The starting design is an antibody Fv set against an immunity protein from Xenorhabdus, possibly a single domain of it. Its heavy chain (HC) lies mainly over strands and loops, while its light chain (LC) rests along a helix. Structures and effects on binding all come from computation, not from experiment.

Target: MSYIKKMIENESIEDTLMYLSLKKSYQTIDLLYVQYRFEAIAEGILLNTYMKLFQERKLIQNGKKVIKGPNWEEPDFIKINKYNID

Starting design: VH: EVQLVESGGGLVQPGGSLRLSCAASGYTLSSYFMHWVRQAPGKGLEWIGGIYSGEGNTIFSPKFKGRFTISADTSKNTAYLQMNSLRAEDTAVYYCAREGKYPPLDYWGQGTLVTVSS VL: DIQMTQSPSSLSASVGDRVTITCRASSSSLSYQYHWYQQKPGKAPKLLIYSATNLQSGVPSRFSGSRSGTDFTLTISSLQPEDFATYYCQQVNVISNPSTFGQGTKVEIK

Folding the sequences together gives this model.
Amino acid sequence: MSYIKKMIENESIEDTLMYLSLKKSYQTIDLLYVQYRFEAIAEGILLNTYMKLFQERKLIQNGKKVIKGPNWEEPDFIKINKYNID
Amino acid sequence: EVQLVESGGGLVQPGGSLRLSCAASGYTLSSYFMHWVRQAPGKGLEWIGGIYSGEGNTIFSPKFKGRFTISADTSKNTAYLQMNSLRAEDTAVYYCAREGKYPPLDYWGQGTLVTVSS
Amino acid sequence: DIQMTQSPSSLSASVGDRVTITCRASSSSLSYQYHWYQQKPGKAPKLLIYSATNLQSGVPSRFSGSRSGTDFTLTISSLQPEDFATYYCQQVNVISNPSTFGQGTKVEIK
């Protein structure tokens, strides 16, 4: 909830997408970026980063779900539990 | 060194079934996508499908979904292609190939021949 | 037989010639990647170029790849005796994961 706003505002778009895409649709993430970090939308940065993660096999599609790809790397903010996510 | 070795090819009658194996060595199978590609005599390459066994993800060309299945046994570092309801047009050399973390299909096996004939 | 149109289907060339092979995709998308492979008779394919322009490790620098819109080109700047082979392009959709090969181009010695 509130950690999502702080994450979008403070973390790299790549790391945020590697975490959030496992849990939320791209449409939902796009709406959150419109609300909390609009500059990522305005120049297509969010969409381009999302596609790059698939091209690099960091994310892959499994049916309707997005899952970890072979090259997925845990974001540092998860490793250190920066947001106390359960 | 990375190696992929296909086995299980041979002569089979129409309507029959056959299971091909792809034994991987020099790397951990579950860490990479592995794909099956076939080539009919004198013809081009045709992608069948692939597996990322680390997450249990399989993908298929729509042409083969339903007749062919792909699986893996990570304890044996081996992937499998199960082919059912075989037809003459399934006669081909069957390759397994690894999708590299960096490049796409970077290592290929030598292929195993499947002949479907009465 | 529609996704990737590879041309020519065969060509004859002499050692030292510049050889160009083209694949045309039916559409473009950010989700597509394109790769080139070489296959010699009786052998498995070998990766040459990945993501349209990047030379695979161990591949001679006479091979190059380029893109113009939906046209993807493999070029051999000075053909060598070991380059007589069949060449395939491959399209991969990195979102839905299906893959398609072009029909192949056989390069023969003149």
């Amino acid at each position: 909830m509130s950690y999502i706003k702080k994450m979008i505002e403070n973390e790299s778009i790549e790391d945020t997408l590697m975490y959030l895409s496992l849990k939320k649709s791209y449409q939902t993430i796009d709406l959150l970026y419109v609300q909390y970090r609009f500059e990522a939308i305005a120049e297509g940065i969010l969409l381009n980063t999302y596609m790059k993660l698939f091209q690099e096999r960091k994310l892959i599609q499994n049916g309707k779900k997005v899952i970890k790809g072979p090259n997925w790397e845990e974001p540092d903010f998860i490793k250190i539990n920066k947001y106390n996510i359960d | 060194e990375v190696q992929l070795v296909e086995s299980g090819g041979g002569l089979v009658q129409p309507g029959g079934s056959l299971r091909l194996s792809c034994a991987a060595s020099g790397y951990t199978l579950s860490s990479y996508f592995m794909h099956w590609v076939r080539q009919a005599p004198g013809k081009g390459l045709e992608w069948i499908g692939g597996i990322y066994s680390g997450e249990g993800n399989t993908i298929f060309s729509p042409k083969f979904k339903g007749r062919f299945t792909i699986s893996a046994d990570t304890s044996k570092n081996t992937a499998y292609l199960q082919m059912n309801s075989l037809r003459a047009e399934d006669t081909a050399v069957y390759y397994c190939a690894r999708e590299g973390k960096y490049p796409p299909l970077d290592y290929w096996g030598q292929g195993t021949l499947v002949t479907v004939s009465s | 037989d529609i996704q990737m149109t590879q041309s020519p289907s065969s060509l004859s060339a002499s050692v030292g010639d510049r050889v160009t092979i083209t694949c045309r995709a039916s559409s473009s998308s950010l989700s597509y990647q394109y790769h080139w492979y070489q296959q010699k008779p009786g052998k498995a394919p070998k990766l040459l170029i990945y993501s349209a322009t990047n030379l695979q490790s161990g591949v001679p620098s006479r091979f190059s790849g380029s893109r113009s819109g939906t046209d993807f080109t493999l070029t051999i700047s000075s053909l060598q005796p070991e380059d007589f082979a069949t060449y395939y392009c491959q399209q991969v959709n990195v979102i839905s994961n299906p893959s398609t090969f072009g029909q192949g181009t056989k390069v023969e010695i003149k």

Numbering is sequential along each chain, and residues without an HC or LC label belong to the target. HC Phe33, Tyr52, Glu55 and Asn57 cover a patch that includes Ile60, Asn62, Ile67 and Pro70. Arg57 forms a salt bridge with HC Glu99 and a hydrogen bond with LC Asn97. LC Leu30, Gln33, Val94 and Ile95 meet the helix at Met51, Phe54 and Gln55. This design is the first running best, and each candidate is built on the running best and compared with it.

Problem: What happens with HC Glu55Asp + LC Ile95Met, in CDR-H2 and CDR-L3?

Solution: Predicted binding is weaker. HC Glu55 lies against Ile67 in the running best, and LC Ile95 against Met51 and Phe54, but the candidate cannot be placed reliably on the target. Aspartate has less reach and methionine is more flexible; either could be responsible.

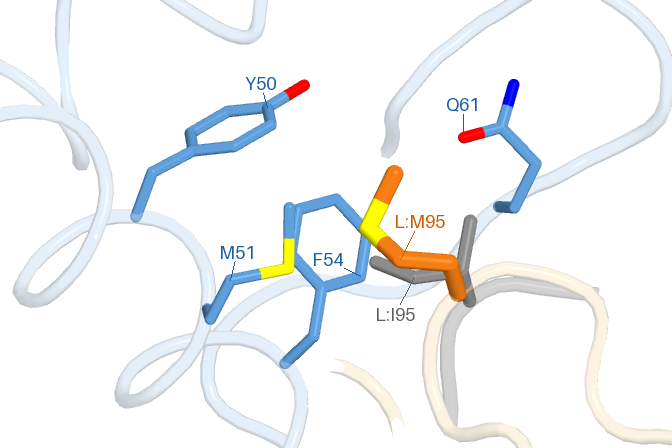
LC Ile95Met near Met51 and Phe54, with the old side chain gray, the new one orange and target residues blue. Throughout, dashed lines are the polar contacts of just the one model drawn; the description keeps to bonds found in a majority of the models.

Problem: How does HC Asn57Phe, in CDR-H2, fare?

Solution: Predicted affinity rises. Asparagine contacts Ile60 and Asn62 and hydrogen-bonds to the latter. Phenylalanine gives up that bond but lies against both residues, and its ring probably covers the nonpolar Ile60 more effectively. This candidate becomes the running best.

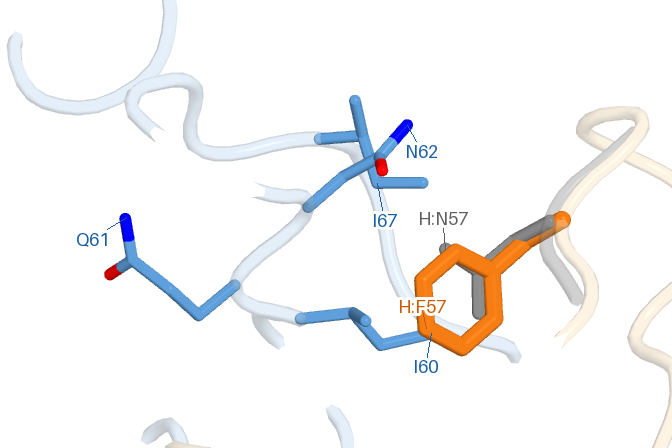
HC Asn57Phe with Ile60, Gln61, Asn62 and Ile67.

Problem: What follows from HC Phe33Trp + LC Leu30Asp, in the first CDR of each chain?

Solution: The pair is computed to be strongly unfavorable, and no dependable bound arrangement emerges. HC Phe33 normally sits against Arg57, Ile60 and Pro70, where tryptophan may be too bulky. LC Leu30 touches Met51, a poor partner for a charged group. The two effects cannot be separated.

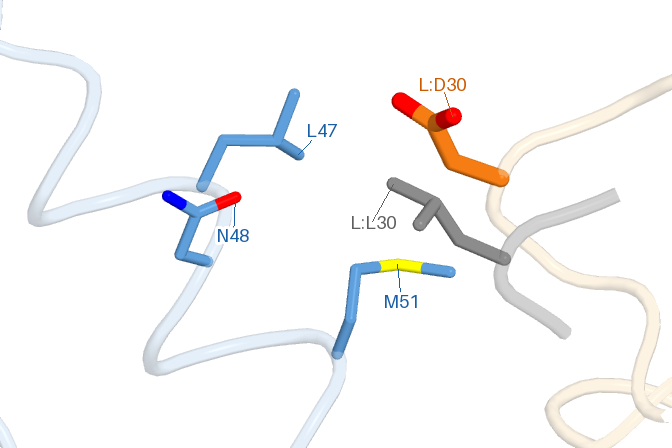
LC Leu30Asp beside Leu47, Asn48 and Met51.

Problem: What is the effect of LC Tyr32Phe + LC Pro98Leu, in CDR-L1 and CDR-L3?

Solution: Predicted binding is much stronger. LC Tyr32 only grazes Gln55, whereas LC Phe32 hydrogen-bonds to it through its backbone. Neither proline nor leucine at LC 98 keeps a lasting contact with the target, though replacing proline can change a loop's shape. This candidate alone cannot apportion the credit, and both substitutions enter the running best.

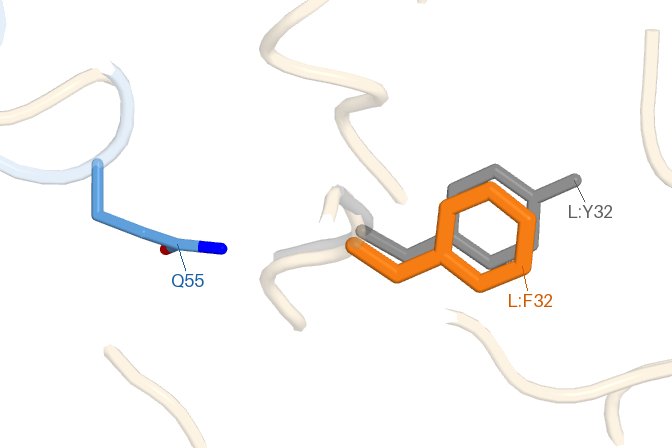
LC Tyr32Phe next to Gln55.

Problem: How does the branched side chain of HC Phe57Ile compare?

Solution: Predicted affinity falls. In the running best, HC Phe57 spans Ile60, Asn62 and Ile67. Isoleucine misses Ile60, and nearby contacts with Lys68, Gly69 and Pro70 also lapse. Being hydrophobic is apparently not enough without the ring's reach.

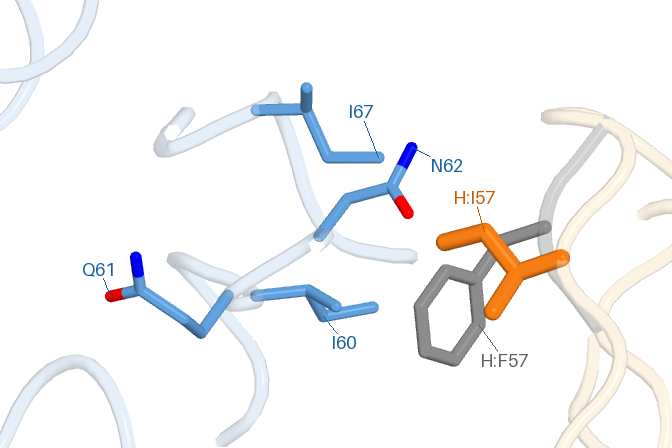
HC Phe57Ile among Ile60, Asn62 and Ile67.

Problem: What comes of HC Phe57Val + LC Ser31Asp, the latter in CDR-L1?

Solution: The combination is computed to be unfavorable. Valine retains Asn62 but reaches neither Ile60 nor Ile67, and HC Glu55 leaves Lys68. LC 31 just brushes Met51 and Gln55 as either serine or aspartate. The contacts point toward the valine, although the added charge cannot be ruled out.

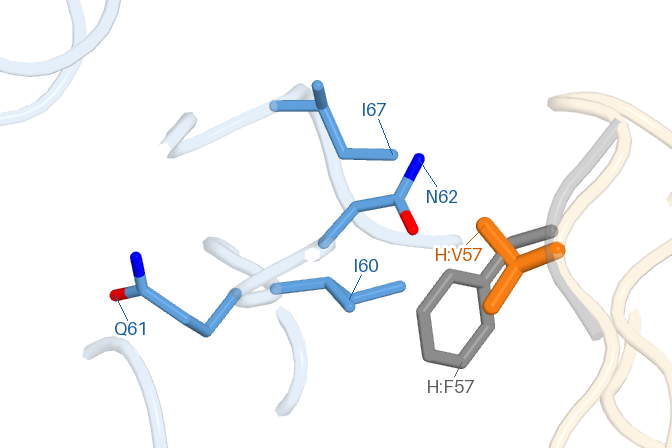
HC Phe57Val with Ile60, Asn62 and Ile67.

Problem: How does CDR-L3 respond to LC Val94Ile + LC Asn97Gln?

Solution: Predicted affinity falls sharply. Isoleucine rests on Phe54 and Gln55 just as valine does. Glutamine, however, loses the hydrogen bonds that LC Asn97 makes to Arg57 and the Gln61 backbone, and contacts elsewhere with Gln55, Ile67 and Lys68 drop away. A longer side chain plausibly misplaces the amide, but neither substitution is tested alone.

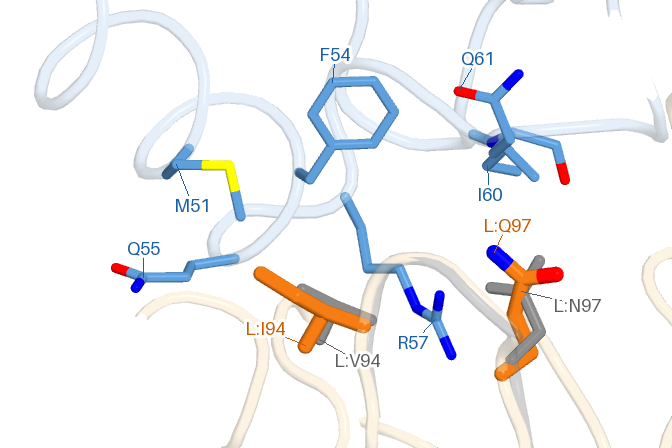
LC Val94Ile + LC Asn97Gln with Phe54, Gln55, Arg57 and Gln61.

Problem: What do HC Met34Ile + HC Pro103Ser do in CDR-H1 and CDR-H3?

Solution: Predicted binding is about the same. HC 34 has no persistent target contact either way, and serine at HC 103 only skims the Arg57 that proline rests against. HC Lys101 gains contact with Glu56 but loses its backbone hydrogen bond to Asn71, and LC Gln33 loses its bond to the Gln55 backbone. These shifts may be minor or may offset each other. The running best stays as it is.

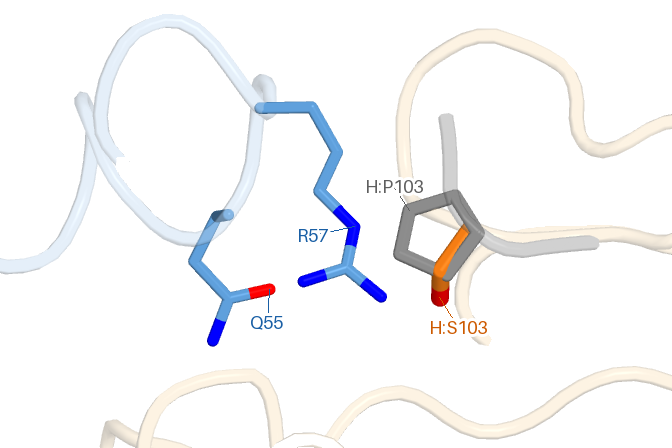
HC Pro103Ser near Gln55 and Arg57.

Problem: What results from LC Gln33Tyr, in CDR-L1?

Solution: Predicted binding is much weaker. LC Gln33 hydrogen-bonds to both the side chain and the backbone of Gln55. Tyrosine keeps the packing and the side-chain bond but not the backbone bond, and LC Leu30 loses its own backbone bond to Gln55. The rigid ring seems to disrupt a network that a slim amide supports.

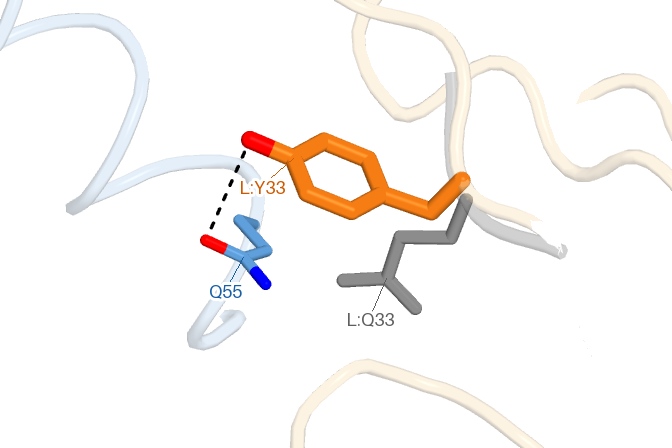
LC Gln33Tyr facing Gln55.

Problem: What does the acidic side chain of HC Phe57Asp bring?

Solution: It is computed to be highly unfavorable. The ring's packing across Ile60, Asn62 and Ile67 gives way to a backbone hydrogen bond with Asn62, and contacts with Gln61, Lys68 and Pro70 vanish elsewhere. Charge beside a largely nonpolar patch probably adds to the cost of losing the ring.

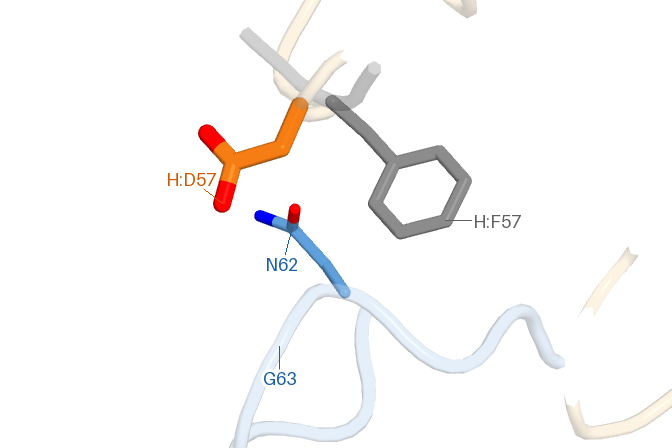
HC Phe57Asp with Asn62 and Gly63, the old binder overlaid on the new pose.

Problem: How does a small, neutral, polar residue fare in HC Phe57Ser?

Solution: Predicted affinity falls. Serine hydrogen-bonds to Asn62 but leaves Ile60 and Ile67, and the same outlying contacts disappear as with aspartate. The hydrogen bond does not appear to repay the lost packing.

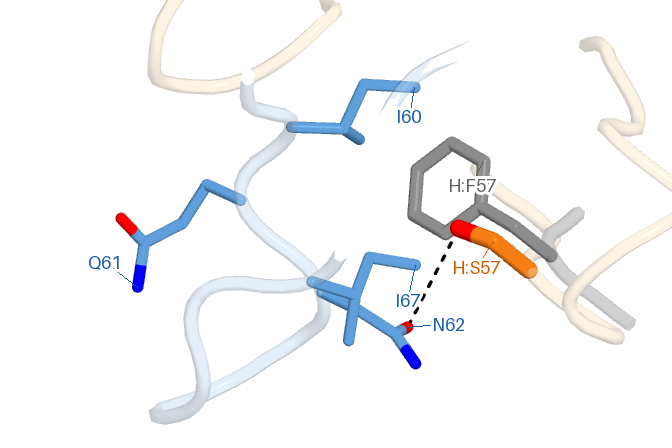
HC Phe57Ser beside Ile60, Asn62 and Ile67.

Problem: What happens elsewhere in CDR-H2 with HC Tyr52Val?

Solution: This substitution is computed to be unfavorable. Tyrosine lies across Ile60, Gly69 and Pro70, while valine reaches only Pro70. HC Phe33 also parts from Pro70, and HC Glu55 from Ile67. A flat ring likely suits the shallow surface that glycine and proline offer, and may steady its neighbors.

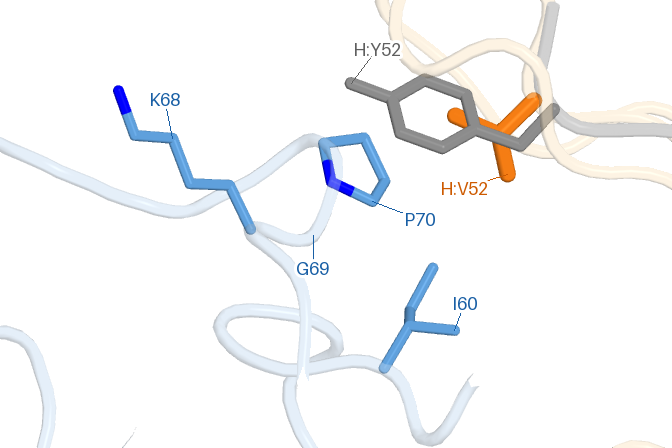
HC Tyr52Val against Ile60, Gly69 and Pro70.

Problem: What is the effect of a larger ring, HC Phe57Trp?

Solution: Predicted binding is weaker. Tryptophan touches Ile60, Asn62 and Ile67 as phenylalanine does, so its own contacts do not explain the result. HC Glu55 loses Lys68 and LC Ile95 loses Gln61, which suggests that the extra bulk shifts the surrounding fit.

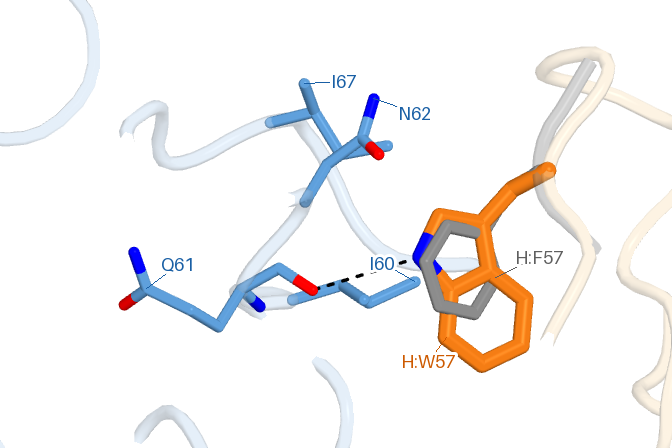
HC Phe57Trp among Ile60, Asn62 and Ile67.

Problem: What if two starting residues return, through HC Phe57Asn + LC Phe32Tyr?

Solution: Predicted affinity drops steeply. Asparagine hydrogen-bonds to Asn62 and the Gln61 backbone but no longer packs against Ile60 or Ile67. LC Tyr32 lacks the backbone bond to Gln55, and contacts of HC Phe33 with Pro70 and LC Ile95 with Gln61 are lost. Either reversal could contribute.

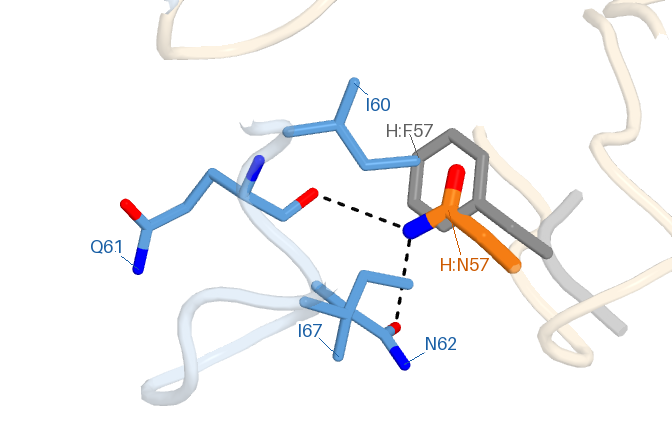
HC Phe57Asn with Ile60, Gln61, Asn62 and Ile67.

Problem: What does LC Phe32Tyr do by itself?

Solution: Predicted affinity is essentially unchanged, even though the backbone hydrogen bond to Gln55 fades to a glancing touch. The running best keeps LC Phe32. By inference, the preceding loss comes mainly from HC Phe57Asn, and the earlier large gain mainly from LC Pro98Leu. Direct contacts do not explain that gain; a change in the conformation of CDR-L3 is one possibility.

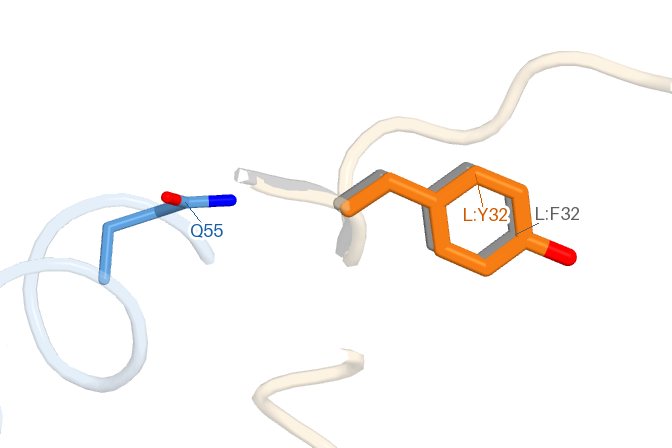
LC Phe32Tyr beside Gln55.

Problem: What follows when HC Phe57Ala trims the side chain to a methyl group?

Solution: Predicted binding is weaker. Alanine touches Asn62 but falls short of Ile60 and Ile67, while HC Phe33 loses Pro70 and LC Ile95 loses Gln61. It is presumably too small to cover the patch.

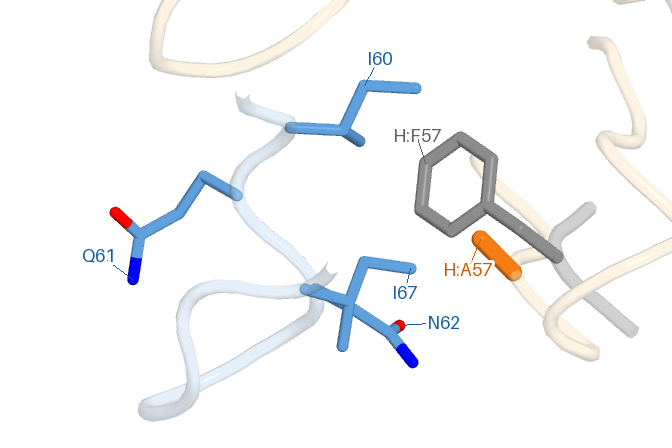
HC Phe57Ala near Ile60, Asn62 and Ile67.

Problem: How does HC Phe33Ile, in CDR-H1, compare?

Solution: It is computed to be roughly neutral. Isoleucine meets Arg57, Ile60 and Pro70 just as phenylalanine does, although LC Ile95 slips from Gln61. Nonpolar bulk seems sufficient here without a ring. The running best retains HC Phe33.

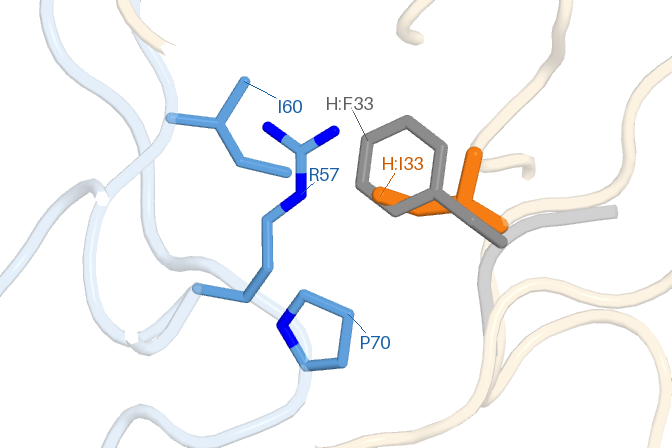
HC Phe33Ile with Arg57, Ile60 and Pro70.

The best design overall carries HC Asn57Phe + LC Tyr32Phe + LC Pro98Leu. Its predicted binding is much stronger than that of the starting design, and its interface is modelled with confidence.

Final design: VH: EVQLVESGGGLVQPGGSLRLSCAASGYTLSSYFMHWVRQAPGKGLEWIGGIYSGEGFTIFSPKFKGRFTISADTSKNTAYLQMNSLRAEDTAVYYCAREGKYPPLDYWGQGTLVTVSS VL: DIQMTQSPSSLSASVGDRVTITCRASSSSLSFQYHWYQQKPGKAPKLLIYSATNLQSGVPSRFSGSRSGTDFTLTISSLQPEDFATYYCQQVNVISNLSTFGQGTKVEIK

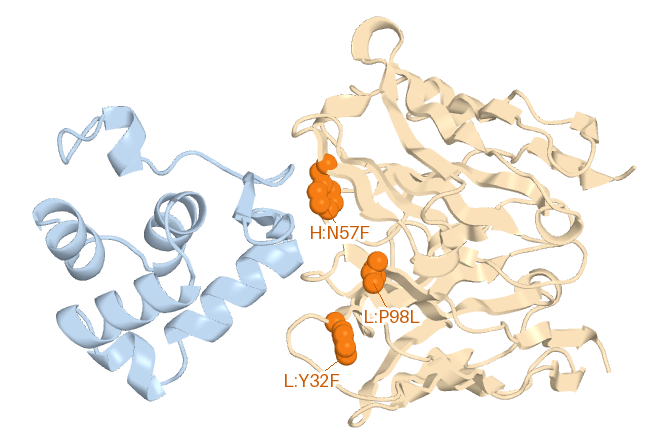
The whole final complex, with the target pale blue, the binder pale orange and side chains that differ from the start as orange spheres.

Over the target's strands and loops, the predictions favor well-fitted nonpolar cover. HC 57 does best as phenylalanine, spanning Ile60, Asn62 and Ile67; the smaller, polar, acidic and larger alternatives tried all fall short. HC 52 prefers tyrosine to valine over Gly69 and Pro70, while HC 33 accepts phenylalanine or isoleucine.

At the helix, they favor glutamine at LC 33, hydrogen-bonded to Gln55, with nonpolar LC Leu30, Val94 and Ile95 covering Met51 and Phe54. Arg57 keeps HC Glu99 and LC Asn97 as partners, although the salt bridge is never varied and the asparagine changes only in a pair. Leucine appears preferable to proline at LC 98, and either phenylalanine or tyrosine serves at LC 32.

The predictions argue against trading the HC 57 ring for hydrogen bonds, shrinking HC 52 to valine or putting tyrosine at LC 33. They also counsel caution with tryptophan at HC 33, aspartate at HC 55 or LC 30, methionine at LC 95 and glutamine at LC 97, each seen only within an unfavorable pair.